# A nanobody against an Asticcacaulis SH3b domain-containing protein

## The starting design

The starting design was a nanobody that sat with all three of its CDR loops against the strands and loops of an SH3b domain-containing protein from Asticcacaulis.

Target, possibly one domain of the protein: MMGFLTALCLMPAGAALAGPAEDAFDTPSKQPVPRWASLRSSEVYARSGPTKENKVLWTYKQKNLPVQIISETKEWRMICDPDGGIAWVSKTMLKSQRSVVSMGAAKIDLLSGPKATAKVKARLNPRSLAALDKCKKDYCRITVGNVDGWVPQKSLWGAQEGAVCKRPDALTRLS

Starting nanobody: QVQLQESGGGLVQPGGSLRLSCAASGTTLRNRALGWYRQAPGKERELVASIYTNEFPDYAESVEGRFTISRDNVKNTLYLQMNSLKPEDTAMYYCRDFNYDSWGQGTQVTVSS

Predicted structure:
Amino acid sequence: MMGFLTALCLMPAGAALAGPAEDAFDTPSKQPVPRWASLRSSEVYARSGPTKENKVLWTYKQKNLPVQIISETKEWRMICDPDGGIAWVSKTMLKSQRSVVSMGAAKIDLLSGPKATAKVKARLNPRSLAALDKCKKDYCRITVGNVDGWVPQKSLWGAQEGAVCKRPDALTRLS
Amino acid sequence: QVQLQESGGGLVQPGGSLRLSCAASGTTLRNRALGWYRQAPGKERELVASIYTNEFPDYAESVEGRFTISRDNVKNTLYLQMNSLKPEDTAMYYCRDFNYDSWGQGTQVTVSS
């Protein structure tokens, strides 16, 4: 007796089409968005649009603050900041050097190695600014003043692998 | 090559309305920062309104509450709805794509009794 076995072919659900490479090259600079940068100056005007005629919404006062570039015009960059602010700044107010800001309410141990049991070299206050060297899995090596060390990657803003802000429908300051 | 073409200008009485359009060809307006400028005779070109998305456009103080900027990415077109028009709104109106610094050739708006 021949038995027919009906194989149910389960097709995987269609993957969401995300094309960061396509978005990354449709820019005046031909550089990808999103991408990390930092503020070049301790006074950077954040504007409602990509011109000097657009209103100043607020002013950044912290040199080396990490920001993520999420859109461009020829001379201007739309950035996302650690507080969720989104605005346009002049491209001349940005640099490609990477930095990070420590997150959370508690001090963070700066470790001698990329593991929780490593020797504590220093403790960082909340919102400490640091240069980013590299990340290895769950830890990043950072430099604060003359001291380097390792912290959990999740304790940092500016070390994320992907977009940290959605490209907005409008320029807003999140509260 | 980006080409921007304005239309919808004309002669209108004070208190009237016009809707300007800026059609793009050779490019998409998707993900572009866009704006409307105007230039009255003997004056510098000035920003009237700018937009990245439809939800929160930005306006010059002189037109806020009367003009509405919007975009339609399907039609690849930028709009300026102008209501409660005044003689001081008389100017040549230009659209601009800020991403590539592209301008249209302009459309004349004349508000006179």

Numbering is sequential along each chain and follows no antibody scheme. All structures and binding changes here were predicted by computer, not measured.

The binder's Tyr52, in CDR2, hydrogen-bonded to target Ser71 and lay against Ser71, Met78 and Trp88, all on strands. Binder Ala33, in CDR1, rested on target Pro50 and Trp88, and binder Thr53 met target Pro168 and Asp169. The target loop around Ser48 to Lys55 made polar contacts with the binder's framework Leu47 and its CDR2 residues Ser50, Asp58 and Tyr59. In CDR3, Phe98 covered target Pro50, Thr51 and Thr73, Asn99 engaged target Glu72 to Lys74, and Tyr100 leaned on target Pro28.

Each mutant was built from and compared with the current lead, the best design up to that point.

## A33D + Y52L

Predicted affinity fell sharply with A33D + Y52L, and the mutant could not be placed reliably on the target. Aspartate put a charge where the binder's alanine had touched the nonpolar rings of target Pro50 and Trp88. Leucine lacked the hydroxyl for bonding to target Ser71. Either change could have been responsible.

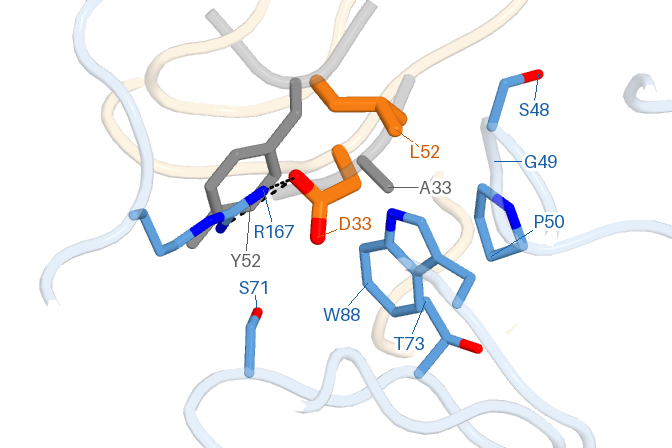
Y52L and A33D near target Pro50, Ser71 and Trp88, with old side chains gray, new ones orange and target residues blue. These views use one predicted model apiece and draw its polar contacts as dashes; the description keeps to bonds found in a majority of the models.

## A33P + F98Y

The effect of A33P + F98Y on predicted binding was strongly detrimental, and no dependable pose emerged. Both original residues had lain against target Pro50. Proline restricts the backbone and removes its amide hydrogen, while tyrosine adds a hydroxyl that needs room and a partner, so either might have disturbed that patch.

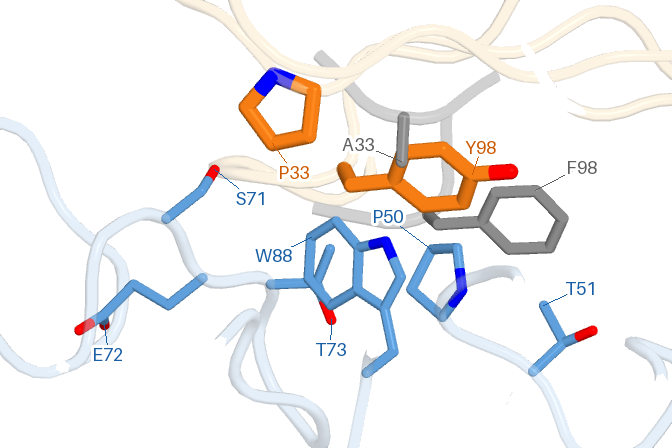
F98Y and A33P beside target Pro50, Thr51, Thr73 and Trp88.

## A33W + Y52Q + N54S

With A33W + Y52Q + N54S in place, the binder was predicted to fall far short of the current lead, and its position became uncertain. Tryptophan probably crowded the space beside target Trp88, and glutamine gave up the ring that had covered target Met78. The binder's Asn54 had no consistent contact to lose.

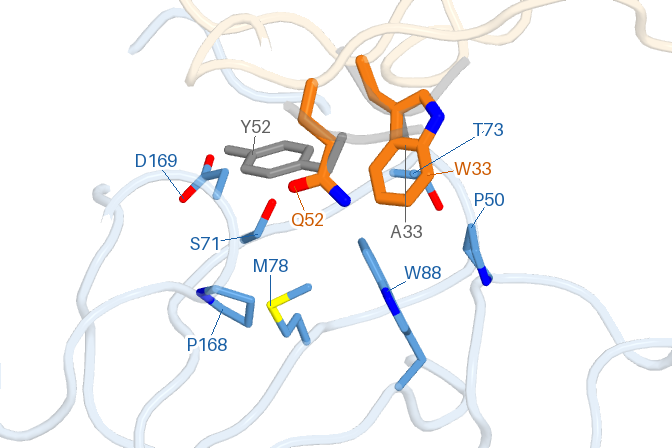
Y52Q and A33W with target Pro50, Ser71, Met78 and Trp88.

## T53D + D58R

For T53D + D58R, computed affinity was far down, with no trustworthy pose. Binder Asp58 had hydrogen-bonded to target Ser48 and Asn54 and formed a salt bridge with Lys55. Both changes may have brought like charges together: arginine near target Lys55, and the new aspartate near target Asp169.

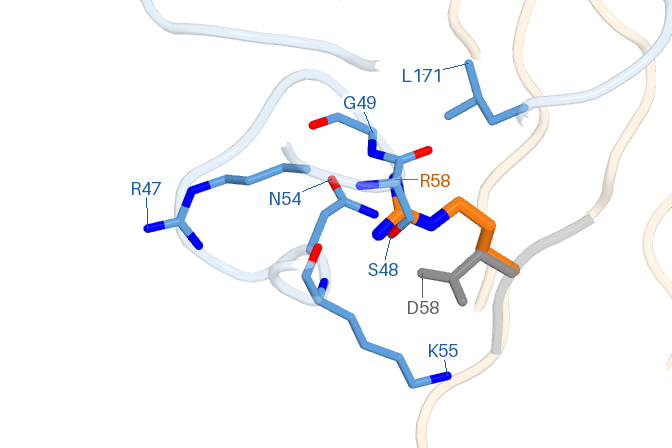
D58R overlaid on the earlier pose, near target Ser48, Asn54 and Lys55.

## N54K + D58W

N54K + D58W was very damaging to modelled binding and left the placement unresolved. Tryptophan replaced the charged partner of target Lys55 with a bulky neutral ring. That seemed the likelier cause, since binder Asn54 had no regular partner, although the changes were not separated.

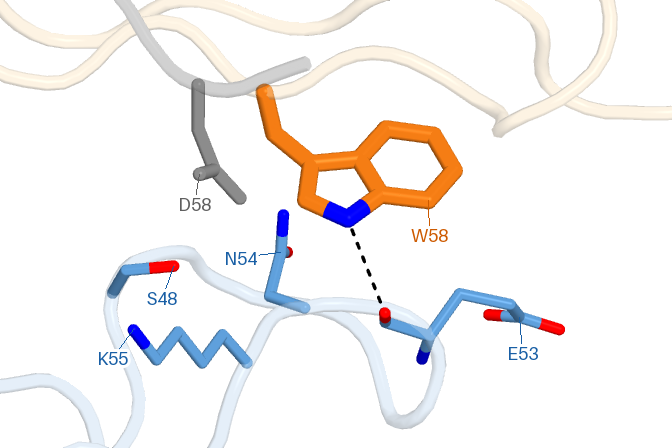
D58W beside target Ser48, Glu53, Asn54 and Lys55.

## N31Y + D58N + N99T

Carrying N31Y + D58N + N99T, the binder badly underperformed the current lead in the prediction and had no clear pose. Binder Asn31 had only grazed target Ser71 and Arg167, and tyrosine added bulk there. D58N removed the charge facing target Lys55, and N99T removed a side-chain amide that had bonded to the backbone of target Glu72. The loss could not be pinned on any one change.

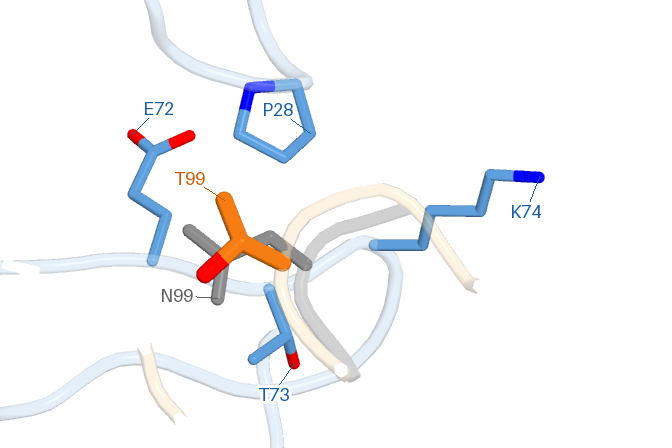
N99T with target Pro28, Glu72, Thr73 and Lys74.

## R32S + F98P + N99T

Expected affinity dropped steeply for R32S + F98P + N99T, again without a reliable complex. Binder Arg32 had only brushed target Asp26. Proline removed the aromatic ring lying on target Pro50, Thr51 and Thr73 and may also have bent CDR3, which made it a plausible but unproven cause.

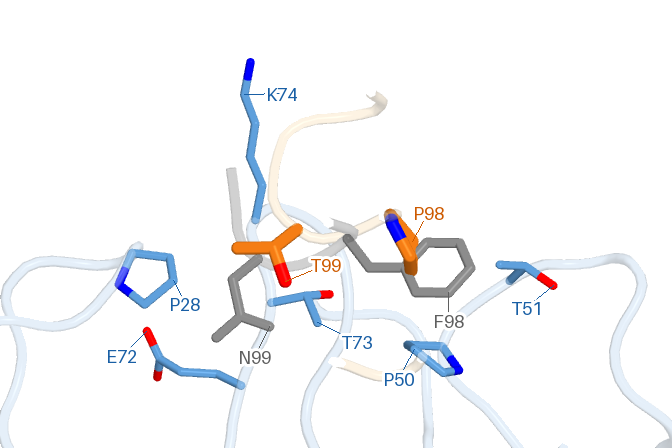
F98P and N99T near target Pro28, Pro50, Thr51 and Thr73.

## R30Q + N99T

The effect of R30Q + N99T on predicted binding was favorable, and this mutant became the current lead. Binder position 30 made no lasting contact before or after. Thr99 gave up asparagine's hydrogen bonds to the backbone of target Glu72 and Lys74 and settled against target Pro28, whose nonpolar ring suits threonine's methyl group.

The binder's neighboring Tyr100 now also hydrogen-bonded to target Asp26, suggesting that CDR3 sat better. N99T had also appeared in two poor mutants, a reminder that a combined result says little about each change.

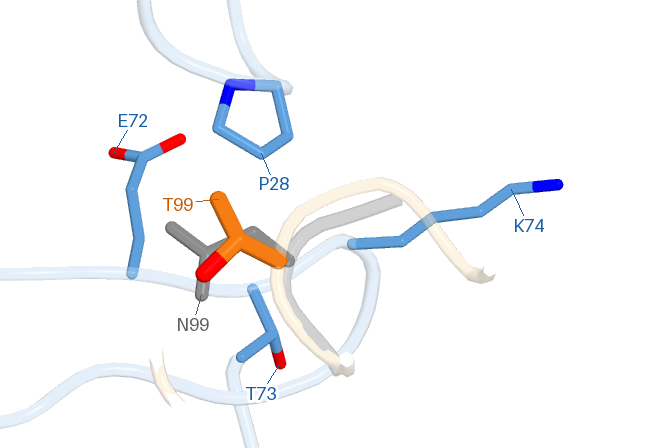
N99T among target Pro28, Glu72, Thr73 and Lys74.

## N31T + Y100H

With N31T + Y100H, predicted binding lagged far behind the current lead. Binder Tyr100 had bonded to the backbone and side chain of target Asp26 while lying across Thr27 and Pro28. Histidine still bonded to and touched Asp26 but lost the rest, probably because its ring was too small to span that loop. Binder position 31 stayed marginal.

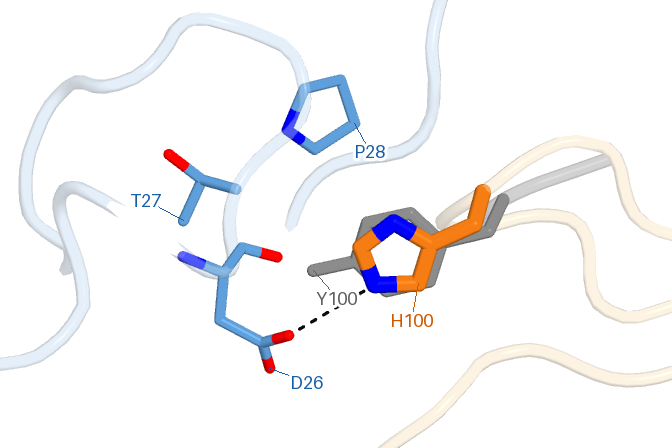
Y100H beside target Asp26, Thr27 and Pro28.

## N31Q + F98L

Predicted affinity was about flat for N31Q + F98L, so neither change was kept. Leucine held on to target Pro50 but lost Thr51 and Thr73. Meanwhile, binder Gln31 gained a hydrogen bond to target Arg167, and binder Asp101 came to rest on target Lys74. These gains may have offset the smaller hydrophobic footprint.

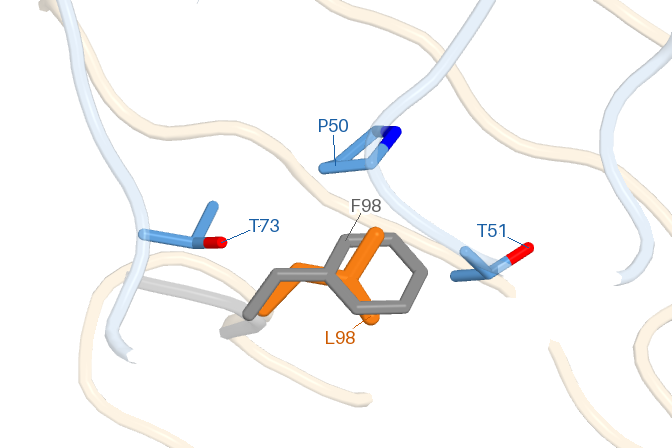
F98L with target Pro50, Thr51 and Thr73.

## Q30R + D58S + Y59T

Q30R + D58S + Y59T had a favorable effect on computed binding and became the current lead, with Thr99 retained. The binder's restored Arg30 still had no consistent partner. Ser58 kept the hydrogen bond and packing with target Ser48, but aspartate's links to target Asn54 and Lys55 disappeared, as did the backbone hydrogen bond from binder position 59 to Lys55.

These lost contacts did not explain the improvement. They did show that the salt bridge was dispensable in this combination, perhaps because a small hydroxyl side chain fitted the loop comfortably.

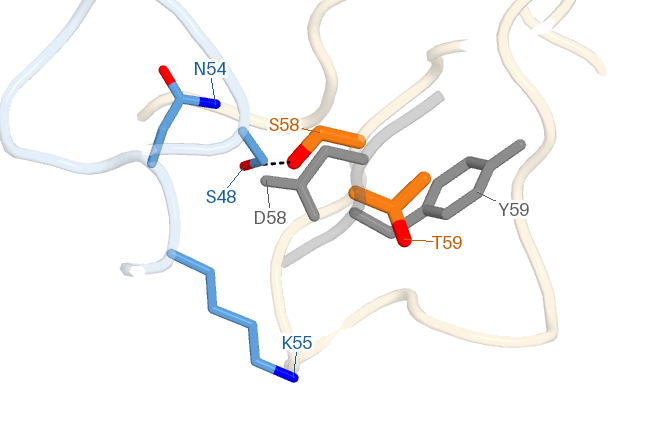
D58S and Y59T near target Ser48, Asn54 and Lys55.

## S50D + Y52K + Y100Q

With S50D + Y52K + Y100Q in place, the binder was predicted to be far weaker than the current lead and found no convincing pose. It lost the rings covering target Met78 and Trp88 on one side and Thr27 and Pro28 on the other, and flexible polar chains were probably poor substitutes. Aspartate also added charge where binder Ser50 had bonded to target Asn54.

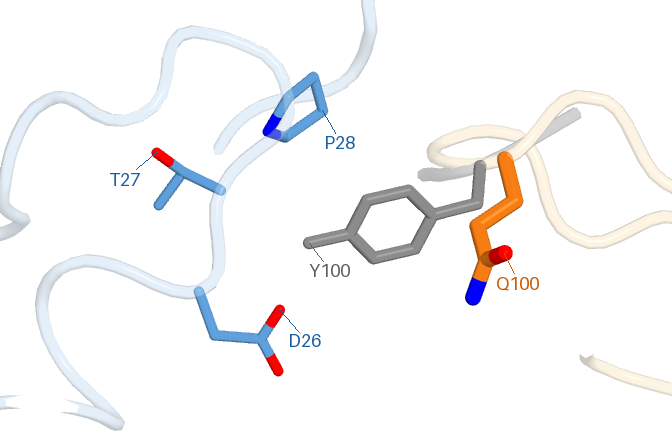
Y100Q overlaid on the earlier pose, beside target Asp26, Thr27 and Pro28.

## N31T + T59Y + F98Y

Modelled affinity went sharply down with N31T + T59Y + F98Y. Binder Tyr98 touched the same target residues as phenylalanine had, while Thr31 and Tyr59 made only glancing contact. New hydrogen bonds joined binder Tyr52 to target Arg167 and binder Ser58 to target Asn54, but the backbone bond from binder Leu47 to target Glu53 was lost. The contacts did not readily account for so large a drop.

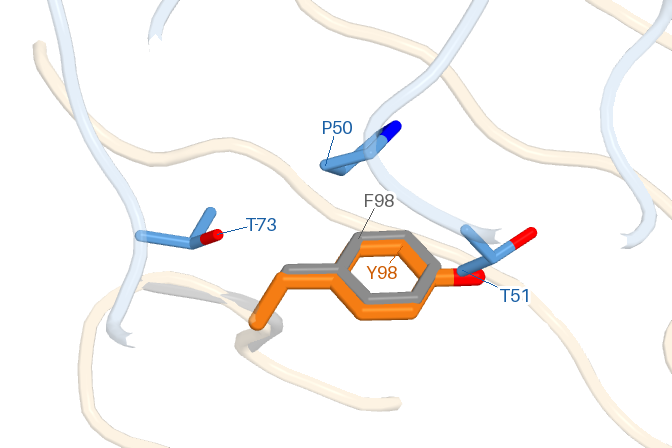
F98Y beside target Pro50, Thr51 and Thr73.

## N31S + A33W + F98L

The predicted effect of N31S + A33W + F98L on binding was severely detrimental, and the pose was uncertain. Leucine at binder position 98 had been tolerated alongside Gln31, and Asn31 only skimmed target Ser71. Suspicion therefore fell mainly on tryptophan, which probably could not fit where alanine met target Trp88.

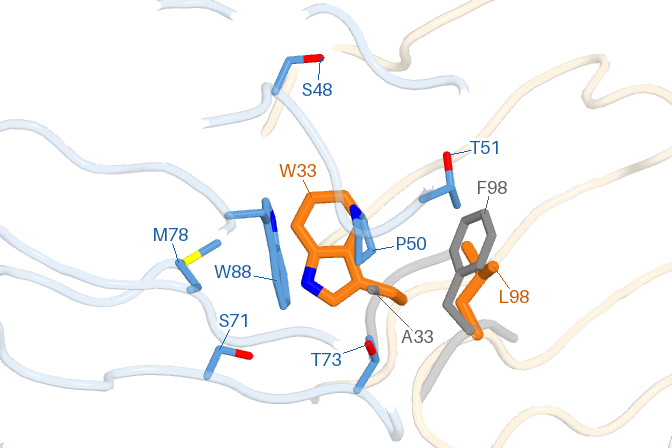
A33W and F98L with target Pro50, Thr51, Thr73 and Trp88.

## R30I + Y52E + F98Y

Bearing R30I + Y52E + F98Y, the binder trailed the current lead by a wide predicted margin, with no settled placement. Glutamate brought a charge to the hydrophobic surface of target Met78 and Trp88, where shedding water would probably be costly. F98Y may have contributed too, while binder Arg30 had no regular contact to give up.

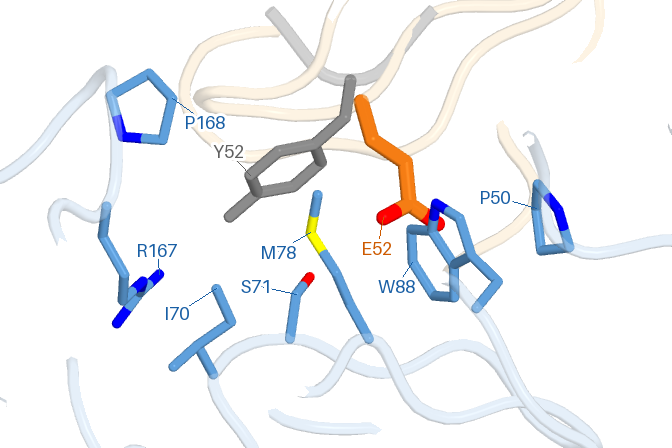
Y52E overlaid on the earlier pose, near target Ser71, Met78 and Trp88.

## S58N + Y100D

Computed affinity plunged for S58N + Y100D, and no reliable complex formed. In the current lead, Tyr100 bonded to target Asp26 and to the backbone of Asp26 and Thr27. Aspartate lacked that reach and may have been repelled by Asp26. Asparagine also put a larger group beside target Ser48.

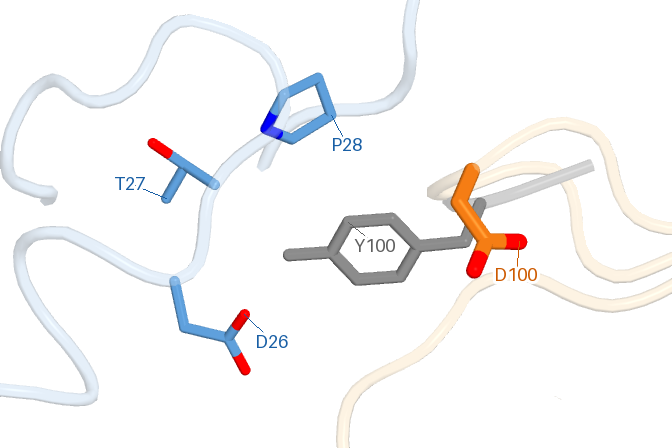
Y100D with target Asp26, Thr27 and Pro28.

## S58D + T59Y + F98Y

S58D + T59Y + F98Y was highly detrimental to predicted binding, and the pose shifted. Binder Tyr98 kept only target Pro50, which binder Tyr52 now also touched. The restored Asp58 and Tyr59 found no steady partners, and binder Leu47 and Ser50 let go of target Glu53 and Asn54. Because Asp58 and Tyr59 had sat well in earlier leads, the added hydroxyl at position 98 was the likeliest cause.

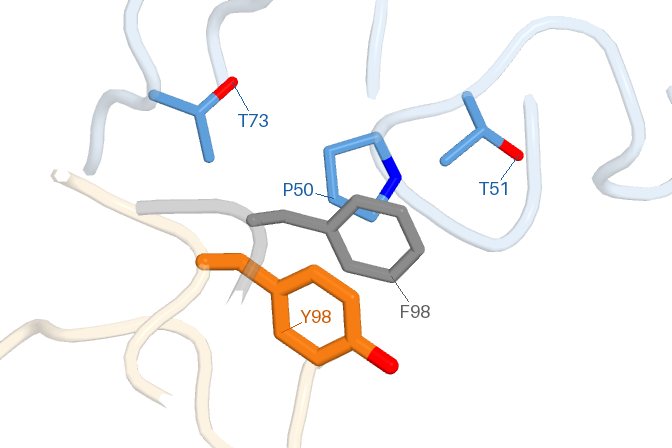
F98Y near target Pro50, Thr51 and Thr73.

## The final design

The best design overall carried D58S + Y59T + N99T relative to the start. It was predicted to bind far better than the starting nanobody, with a confidently modelled interface.

Final nanobody: QVQLQESGGGLVQPGGSLRLSCAASGTTLRNRALGWYRQAPGKERELVASIYTNEFPSTAESVEGRFTISRDNVKNTLYLQMNSLKPEDTAMYYCRDFTYDSWGQGTQVTVSS

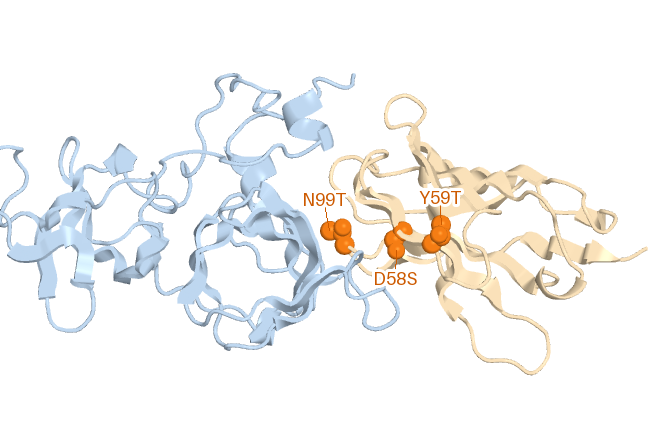
The whole final complex, with the target pale blue, the binder pale orange and side chains that differ from the start as orange spheres.

## What this target wants from a binder

The predictions favored three aromatic anchors on the binder: Tyr52 on target Ser71, Met78 and Trp88; Phe98 on target Pro50, Thr51 and Thr73; and Tyr100 along target Asp26 to Pro28. The tyrosines combined packing with hydrogen bonding. Position 98 seemed to prefer a purely nonpolar side chain, since leucine was tolerated in one combination and every mutant with tyrosine there fared much worse.

Around these anchors, the predictions favored small binder residues: Ala33 against target Trp88, Thr99 against target Pro28, and Ser58, accompanied by Thr59, at target Ser48. Binder Ser50 and Leu47 supplied hydrogen bonds to target Asn54 and Glu53, respectively.

They disfavored mutants that put bulk, charge or proline at binder position 33, replaced Tyr52 or Tyr100, put proline at 98, or put arginine, tryptophan or asparagine at 58. Every mutant combined several changes, so these preferences for single positions remain inferences.